# Fitting a minibinder to a Meloidogyne enterolobii NR LBD protein

The surface covered by this 78-residue minibinder was a mostly helical stretch of the NR LBD domain-containing protein from the root-knot nematode Meloidogyne enterolobii. It combined aliphatic and aromatic side chains with charged residues and several adjoining loops. All structures and binding effects described here were computed, and none was measured experimentally.

Target sequence: MPAYGFKKNTLFLNDDKMIKWIEFTFTKSVAHFNRASLTKVEFALLIAIILSKSDAKDLTPEGKELLLNESIKYTKILLRYSQQRLGLIEGAQRLDECFRLINRSIEMNIL

Starting binder: MEEEIDEENIEIFISIALFLLRLLRTRKKKSSKAVKFFLGFFLAFFREAMGGSDDEEVEELVEKAKRRVREVIERREK

This is the structural model for those sequences.
Amino acid sequence: MPAYGFKKNTLFLNDDKMIKWIEFTFTKSVAHFNRASLTKVEFALLIAIILSKSDAKDLTPEGKELLLNESIKYTKILLRYSQQRLGLIEGAQRLDECFRLINRSIEMNIL
Amino acid sequence: MEEEIDEENIEIFISIALFLLRLLRTRKKKSSKAVKFFLGFFLAFFREAMGGSDDEEVEELVEKAKRRVREVIERREK
Repeated sequence: MPAYGFKKNTLFLNDDKMIKWIEFTFTKSVAHFNRASLTKVEFALLIAIILSKSDAKDLTPEGKELLLNESIKYTKILLRYSQQRLGLIEGAQRLDECFRLINRSIEMNIL
Repeated sequence: MEEEIDEENIEIFISIALFLLRLLRTRKKKSSKAVKFFLGFFLAFFREAMGGSDDEEVEELVEKAKRRVREVIERREK
């Protein structure tokens, strides 16, 4: 359950400040994700979707198009995954649940 | 929790890793700590999810993705 905690030797070993920032940020966010009982696939897709909704000024025009296309792609994958796992109705409800988590994460400015 | 990562799910993880690599390349700034963080976090998460997999093909994919991350980061330091 915990533990999307980091083994610091597997992430950017040359940047101790980045590692400490990562550990702090993810300690705060893990409780929200744990309450949803996310599968590993759901968690990965949610991270990708959250990043694809980033409104960063430093993106090239190609980067902005990439974000839009990837957001659509991963949302469709998440829906298909949820419906295959839970059935048509419950999978759609799960997708809605996942999107509520995404919106809350964005509001908290976690990413 | 009882979910196993099979070959179809591995393909999803690789697609996301490649998306993050492409996202790093589309930034106007050479360094993006957030994207580096999520790519590194995703690769660490993927390795933990595989449970230190005995499947040599899975380990090869993980190492290939990690190598690509390092190459992207190093090229952006130029």

The model could not place the starting binder on the target with confidence. Each variant was made from, and compared with, the working design, meaning the best sequence up to that point. Mutations always refer to the binder.

## 1. I5E and F13Q

Combining I5E in a loop with F13Q in helix 1 weakened predicted binding. Both replaced hydrophobic side chains with polar ones, but neither sequence had a reliable pose, so contacts could not explain the difference. The starting sequence remained the working design.

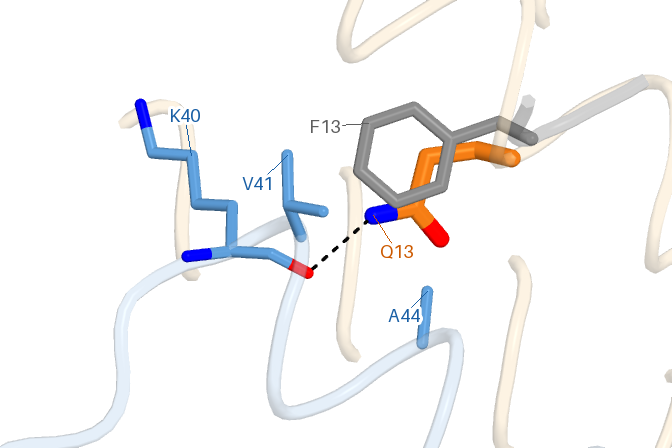
F13Q is shown with the old side chain in gray, the new one in orange, and target Lys40, Val41 and Ala44 in blue. The close-ups each come from a single predicted structure, whose polar contacts are dashed; only those that persist from model to model count as bonds in the text.

## 2. L18R, G40L and A44G

With L18R in helix 1 and G40L and A44G in helix 2, the model judged binding more likely, and all three were kept. A defined pose emerged in which binder Leu40 rested on target Phe12, Gly44 grazed target Thr10, and Arg18 had no consistent partner. Leucine plausibly supplied hydrophobic surface that glycine lacked, although its contribution was not isolated.

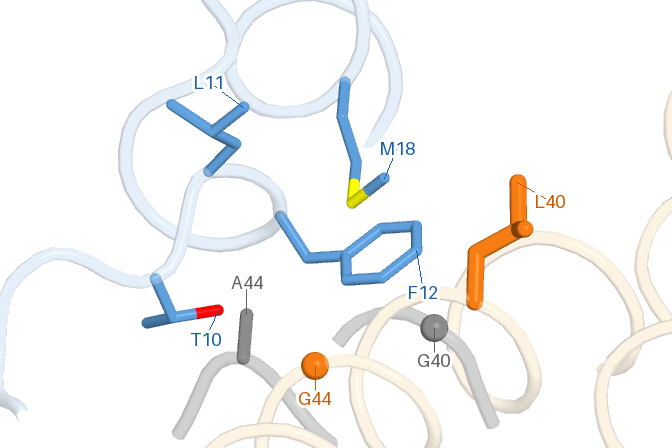
G40L and A44G are drawn with target Thr10, Leu11, Phe12 and Met18.

## 3. I12L and F38H

Predicted binding fell with I12L in helix 1 and F38H in helix 2, so neither was retained. Binder Ile12 had lain against target Leu45 and Ile77, and Phe38 against target Phe43 and Ile47. The variant's placement was uncertain. Polar histidine may have suited that greasy patch poorly, or the altered branching at position 12 may have spoiled the fit.

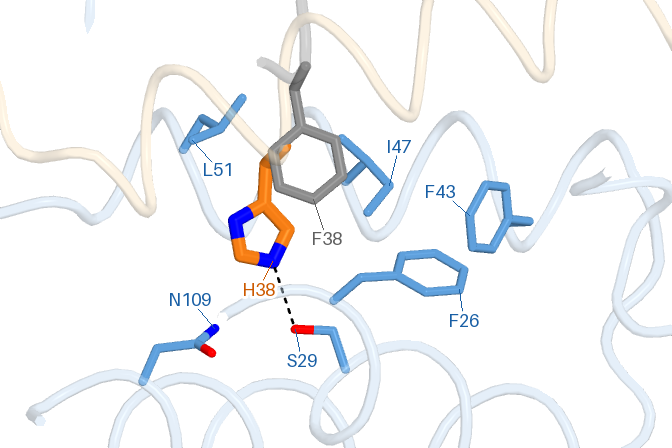
F38H appears with target residues including Phe43, Ile47 and Leu51.

## 4. V35E, F37N and F38L

The helix 2 mutations V35E, F37N and F38L made binding less likely by the model and were dropped. The original side chains had met target Leu51, Ile22, and the Phe43/Ile47 pair, respectively, whereas the variant had no dependable pose. A charged glutamate beside target Leu51 could have been costly, but the three effects were inseparable.

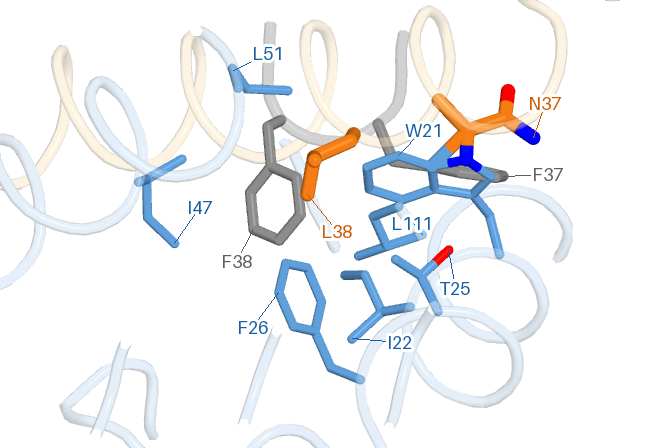
F38L and F37N are shown with target residues including Ile22, Phe26, Ile47 and Leu51.

## 5. I5V

I5V left predicted binding about the same and was not adopted. Neither side chain at this loop position held a lasting target contact, which probably made the lost methyl group unimportant. A salt bridge appeared between binder Glu77 and target Lys17 without evident benefit.

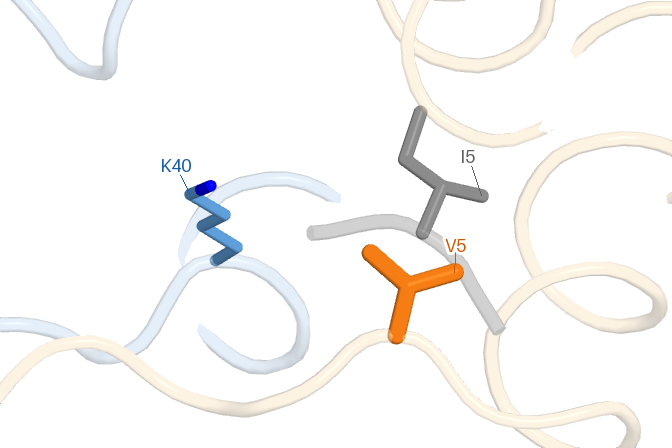
I5V is drawn with target Lys40.

## 6. T26I and F45L

T26I in helix 1 and F45L in helix 2 strengthened predicted binding, and both entered the working design. Binder Thr26 had only brushed target Asp58, Leu59 and Gly63, while the more hydrophobic Ile26 settled against Leu59. Position 45 shifted its packing from target Lys40 to Phe43.

Binder Arg27 also gained a hydrogen bond to the target Asp55 backbone and contact with Leu59. Binder Phe38 reached target Leu51, while Glu3 left target Lys40. Better matching of nonpolar surfaces at either mutated site could explain the gain.

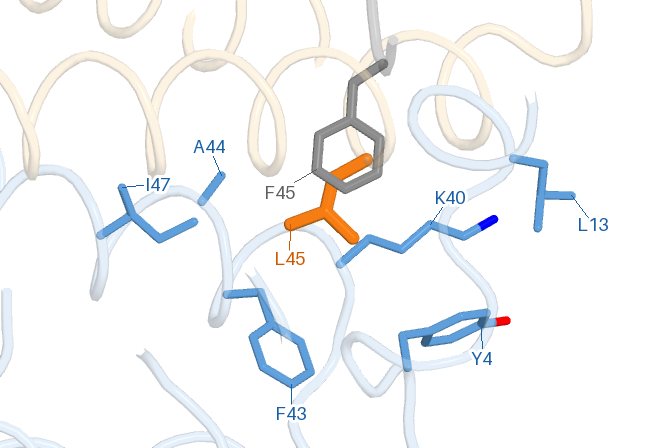
F45L appears with target residues including Lys40, Phe43 and Ala44.

## 7. L20I, F37N and E63R

L20I, F37N and E63R, one in each helix, gave weaker predicted binding and were discarded. Binder Phe37 had covered target Trp21, Ile22 and Phe26, but Asn37 met target Met18 instead. Position 20 still skimmed target Leu51, and position 63 remained without a steady partner.

Binder Ile26 moved from target Leu59 to Leu66, Phe19 lost target Leu66, and Arg27 lost its bond to the target Asp55 backbone. This wider rearrangement may have mattered more than the missing ring.

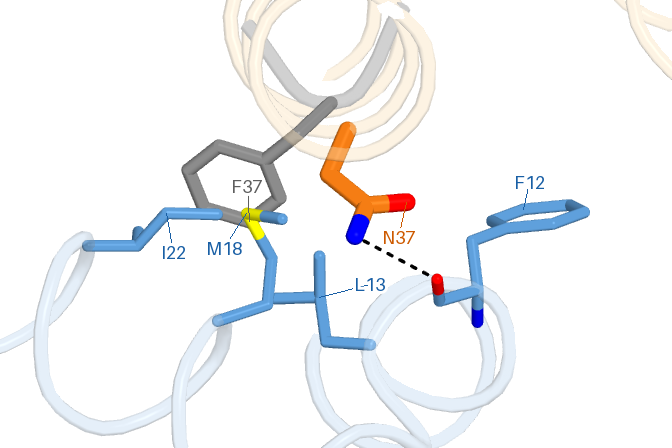
F37N is shown with target Phe12, Leu13, Met18 and Ile22, with the old binder laid onto the new pose.

## 8. F19R

F19R in helix 1 made predicted binding far weaker, so phenylalanine stayed. Its ring had nestled among target Ala48, Ser52, Leu66, Leu67, Glu70 and Tyr74, and with arginine the model found no convincing placement. Despite the nearby glutamate, this pocket apparently favored a hydrophobic ring over a charged group that is costly to remove from water.

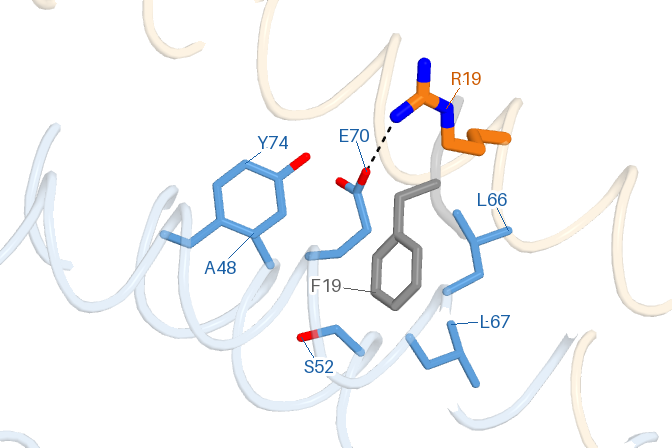
F19R is drawn with target Ala48, Ser52, Leu66, Leu67, Glu70 and Tyr74.

## 9. F13P and L45F

Pairing F13P with the reversion L45F made the design far less likely to bind, by the model, and both were rejected. Binder Phe13 had contacted target Lys40, Val41 and Ala44, and Leu45 had contacted target Phe43, but no reliable pose survived. Proline removed an aromatic ring and a backbone hydrogen-bond donor, so it may have disrupted helix 1. The reversion could also have contributed.

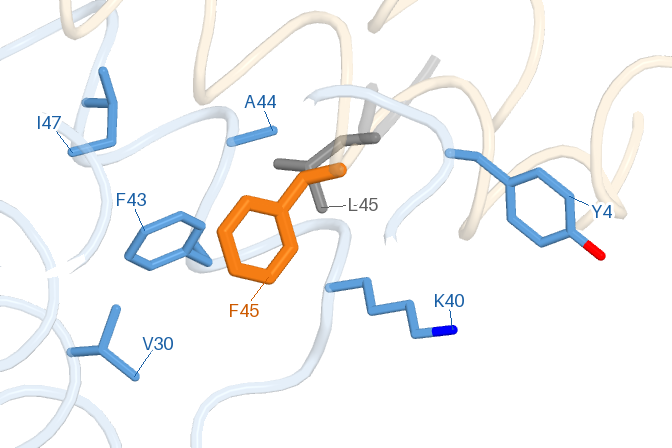
L45F appears with target residues including Lys40, Phe43 and Ile47.

## 10. K28Y

Predicted binding dropped sharply with the loop mutation K28Y, which was not kept. Binder Lys28 had leaned on target Asp58, while the tyrosine variant could not be placed confidently. A flexible, positive side chain may have suited this acidic neighbor better, though that contact hardly explained so large a loss.

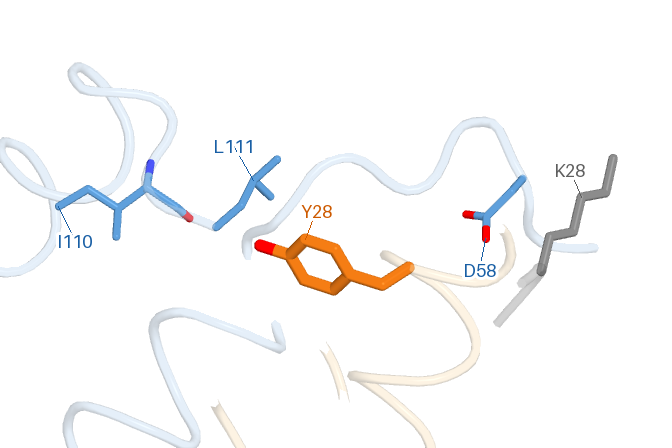
K28Y is shown with target Asp58, Ile110 and Leu111, with the variant laid onto the earlier design's pose.

## 11. I16V and R27V

I16V in helix 1 and R27V in the following loop weakened modelled binding, leaving the working design unchanged. The shorter Val16 retained target Ala48 and Tyr74 but lost Ala44 and Leu45. Binder Arg27 had hydrogen-bonded to target Ser54 and the Asp55 backbone, formed a salt bridge with Asp58, and lain along Leu59. Valine, with no polar side-chain group, merely grazed Leu59. Binder Phe19 also lost target Leu66, and either mutation could have caused the decline.

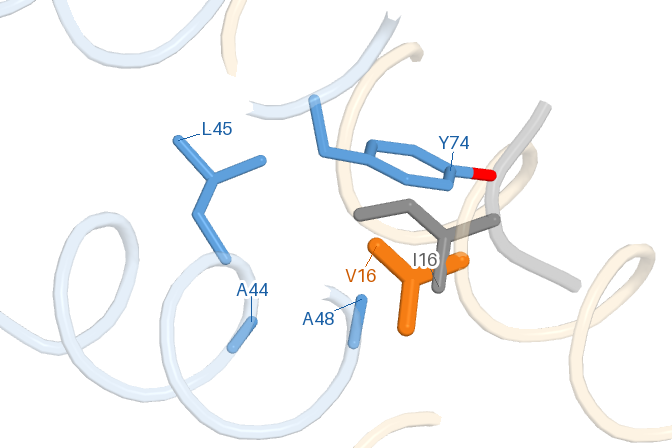
I16V is drawn with target Ala44, Leu45, Ala48 and Tyr74.

## 12. R27W, L43I and E48Y

The model rated binding much less likely with R27W, L43I and E48Y, and none was carried forward. The pose became uncertain. In helix 2, Leu43 had made only glancing contact with target Leu11, as had Glu48 with target Lys8, Asn9, Thr10 and Lys40. Tryptophan's inability to reproduce the charged network of binder Arg27 was therefore a plausible, unproven cause.

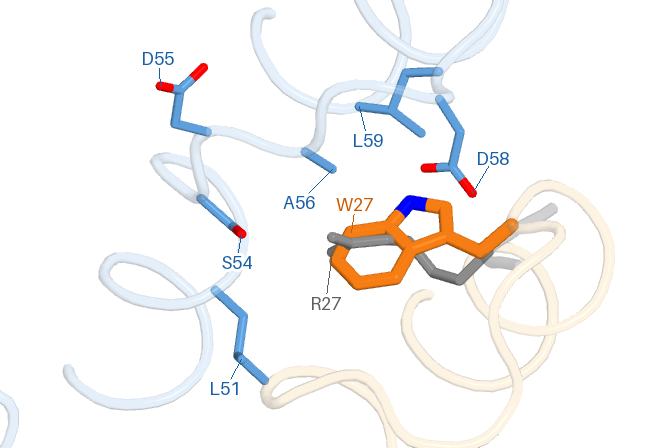
R27W appears with target residues including Ser54, Asp55, Asp58 and Leu59.

## 13. F38L

On its own, F38L in helix 2 strengthened predicted binding and was kept. Phenylalanine had contacted target Phe26, Ile47 and Leu51, whereas leucine engaged target Ile47, Ile50, Leu51 and Ile110, perhaps fitting that aliphatic cluster better than a flat ring.

Binder Lys29 gained a salt bridge to target Asp55 and contact with Asp58, and Leu43 settled on target Leu11. Binder Leu40 lost target Met18, and Arg70 lost its salt bridge to target Asp15. In variant 4, the accompanying mutations or the earlier background had presumably masked leucine's benefit.

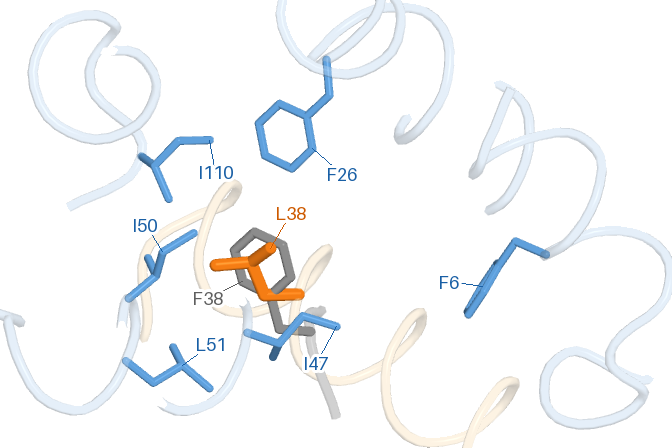
F38L is shown with target residues including Ile47, Ile50, Leu51 and Ile110.

## 14. F41I

Computed binding was essentially unchanged by F41I in helix 2, so the working design stood. Both side chains contacted target Phe6, Phe43 and Ile47, suggesting that aromaticity was unnecessary here. Binder Phe37 picked up target Thr25, while Lys66 lost target Leu11.

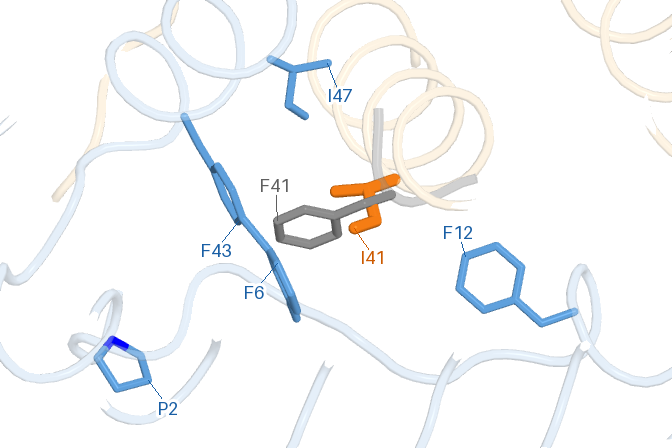
F41I is drawn with target residues including Phe6, Phe43 and Ile47.

## 15. R27A and K66R

R27A in the loop and K66R in helix 3 produced far weaker predicted binding and were set aside. No trustworthy pose remained. Alanine could not replace arginine's polar bonds to target Ser54, Asp55 and Asp58, while position 66, previously against target Leu11, kept its charge. Suspicion again fell on the loss of binder Arg27, although it was not tested alone.

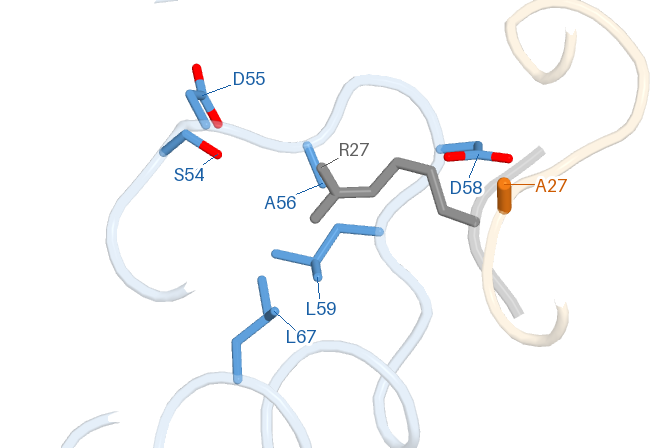
R27A appears with target residues including Ser54, Asp55, Asp58 and Leu59.

## 16. E3M and L38V

With E3M near the N terminus and L38V in helix 2, binding was predicted to be weaker, and neither was retained. Met3 lay against target Lys40, whereas Glu3 had skimmed target Thr39 and Arg85. Val38 kept target Ile47 and Leu51 and added Leu111, but lost Ile50 and Ile110, suggesting that it was too short.

Binder Lys29 also lost target Asp55 and Asp58, and Ala34 lost target Ile110. New contacts from binder Leu23 to target Leu51 and from Phe41 to target Phe26 evidently did not compensate.

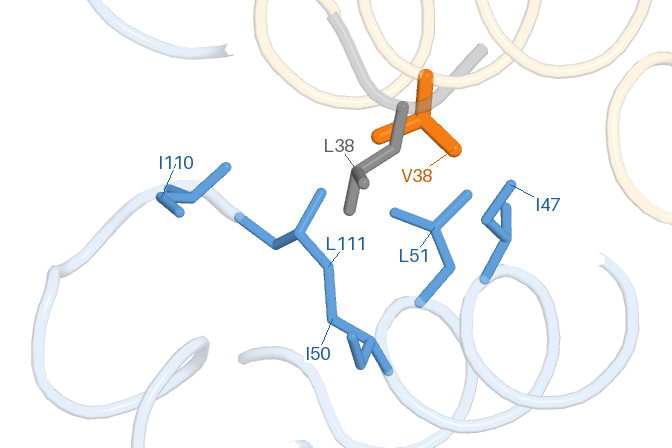
L38V is shown with target Ile47, Ile50, Leu51, Ile110 and Leu111.

## 17. K33N, A34N and F41I

K33N, A34N and F41I, all in helix 2, raised the modelled likelihood of binding and joined the working design. Binder Ala34 had touched target Phe26 and Ile110. Asn34 kept the latter contact and hydrogen-bonded to the backbone of target Asn109 and Ile110, a natural role for an amide beside a loop.

Position 33 stayed on target Trp21, and Ile41 kept target Phe43 and Ile47 but not Phe6. Binder Leu43 and Lys66 both lost target Leu11. Since F41I alone had been neutral, the new hydrogen bonds offered a likely explanation, though A34N was not isolated.

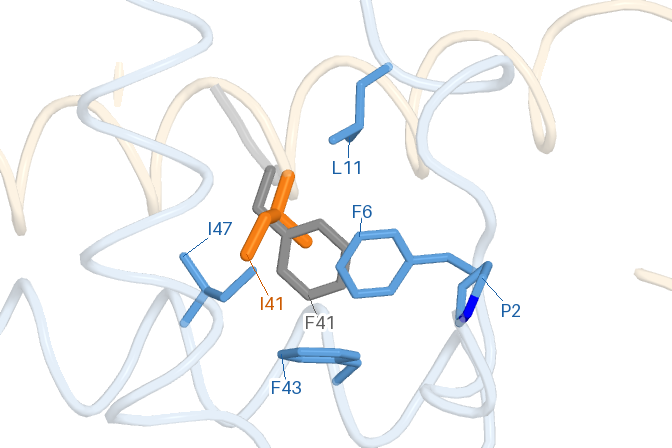
F41I is drawn with target Pro2, Phe6, Leu11, Phe43 and Ile47.

## 18. F37N and K66R

F37N in helix 2 and K66R in helix 3 made little difference to predicted binding and were not adopted. Binder Phe37 had rested on target Ile22, Thr25 and Phe26, and Lys66 had brushed target Phe12. Neither replacement held a steady contact, so the ring's packing appeared dispensable in this background.

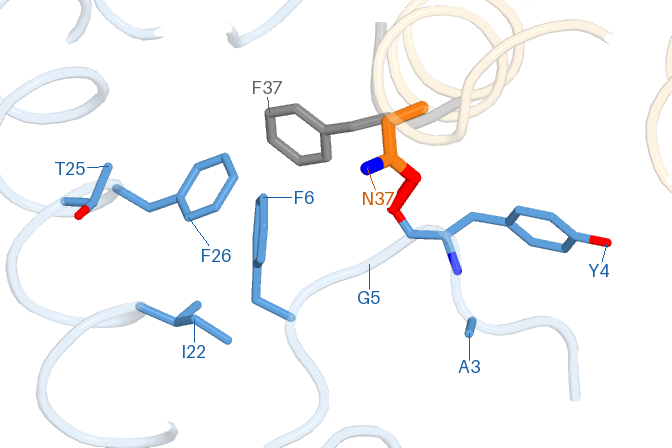
F37N appears with target residues including Ile22, Thr25 and Phe26.

## 19. M1P and F42Y

Predicted binding became far weaker with M1P at the N terminus and F42Y in helix 2, and both were discarded. Position 1 had no stable target contact either way. Tyr42 met target Ala44 and Ile47 just as phenylalanine had, but binder Leu38 and Ile41 both lost target Ile47. The added hydroxyl may have disturbed this hydrophobic cluster, although an effect of M1P could not be excluded.

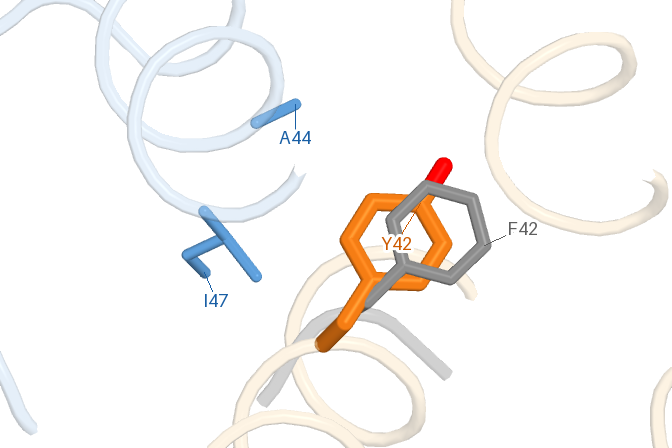
F42Y is shown with target Ala44 and Ile47.

## What this target wanted from a binder

The best design was variant 17, which the model judged far more likely to bind than the start. It carried L18R, T26I, K33N, A34N, F38L, G40L, F41I, A44G and F45L, and its interface was predicted with confidence.

Final binder: MEEEIDEENIEIFISIARFLLRLLRIRKKKSSNNVKFLLLIFLGLFREAMGGSDDEEVEELVEKAKRRVREVIERREK

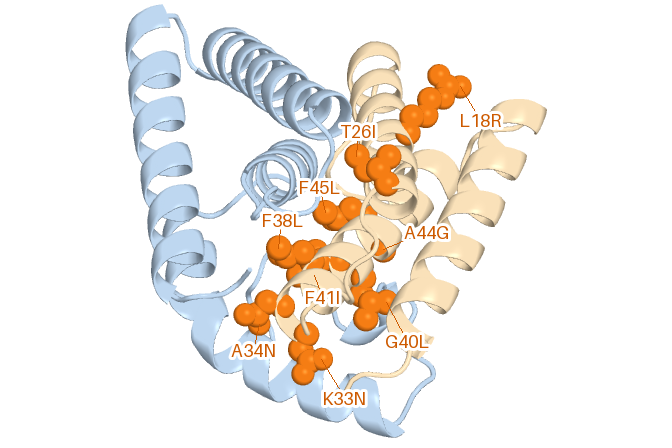
The whole final complex is shown with the target in pale blue, the binder in pale orange, and side chains that differ from the start as orange spheres.

The predictions favored a hydrophobic face built from two binder helices. Helix 1 placed Phe19 in the pocket by target Leu66, Leu67 and Tyr74, supported by binder Ile12, Phe13, Ile16 and Ile26. Helix 2 covered the patch around target Phe43 and Ile47 with Leu38, Ile41, Phe42 and Leu45. Leucine was the preferred side chain tried at position 38, position 41 accepted phenylalanine or isoleucine, and the ring at position 37 seemed optional.

At the target's loops, the predictions favored polar partners: binder Arg27 for target Ser54, Asp55 and Asp58, binder Lys28 nearby, and binder Asn34 for the backbone of target Asn109 and Ile110.

The clearest changes to avoid, by the model, were F19R and K28Y, each tested alone. Combined mutations also argued, less directly, against replacing binder Arg27, putting proline in helix 1, shortening positions 16 or 38 to valine, and adding polar groups at positions 35, 38 or 42.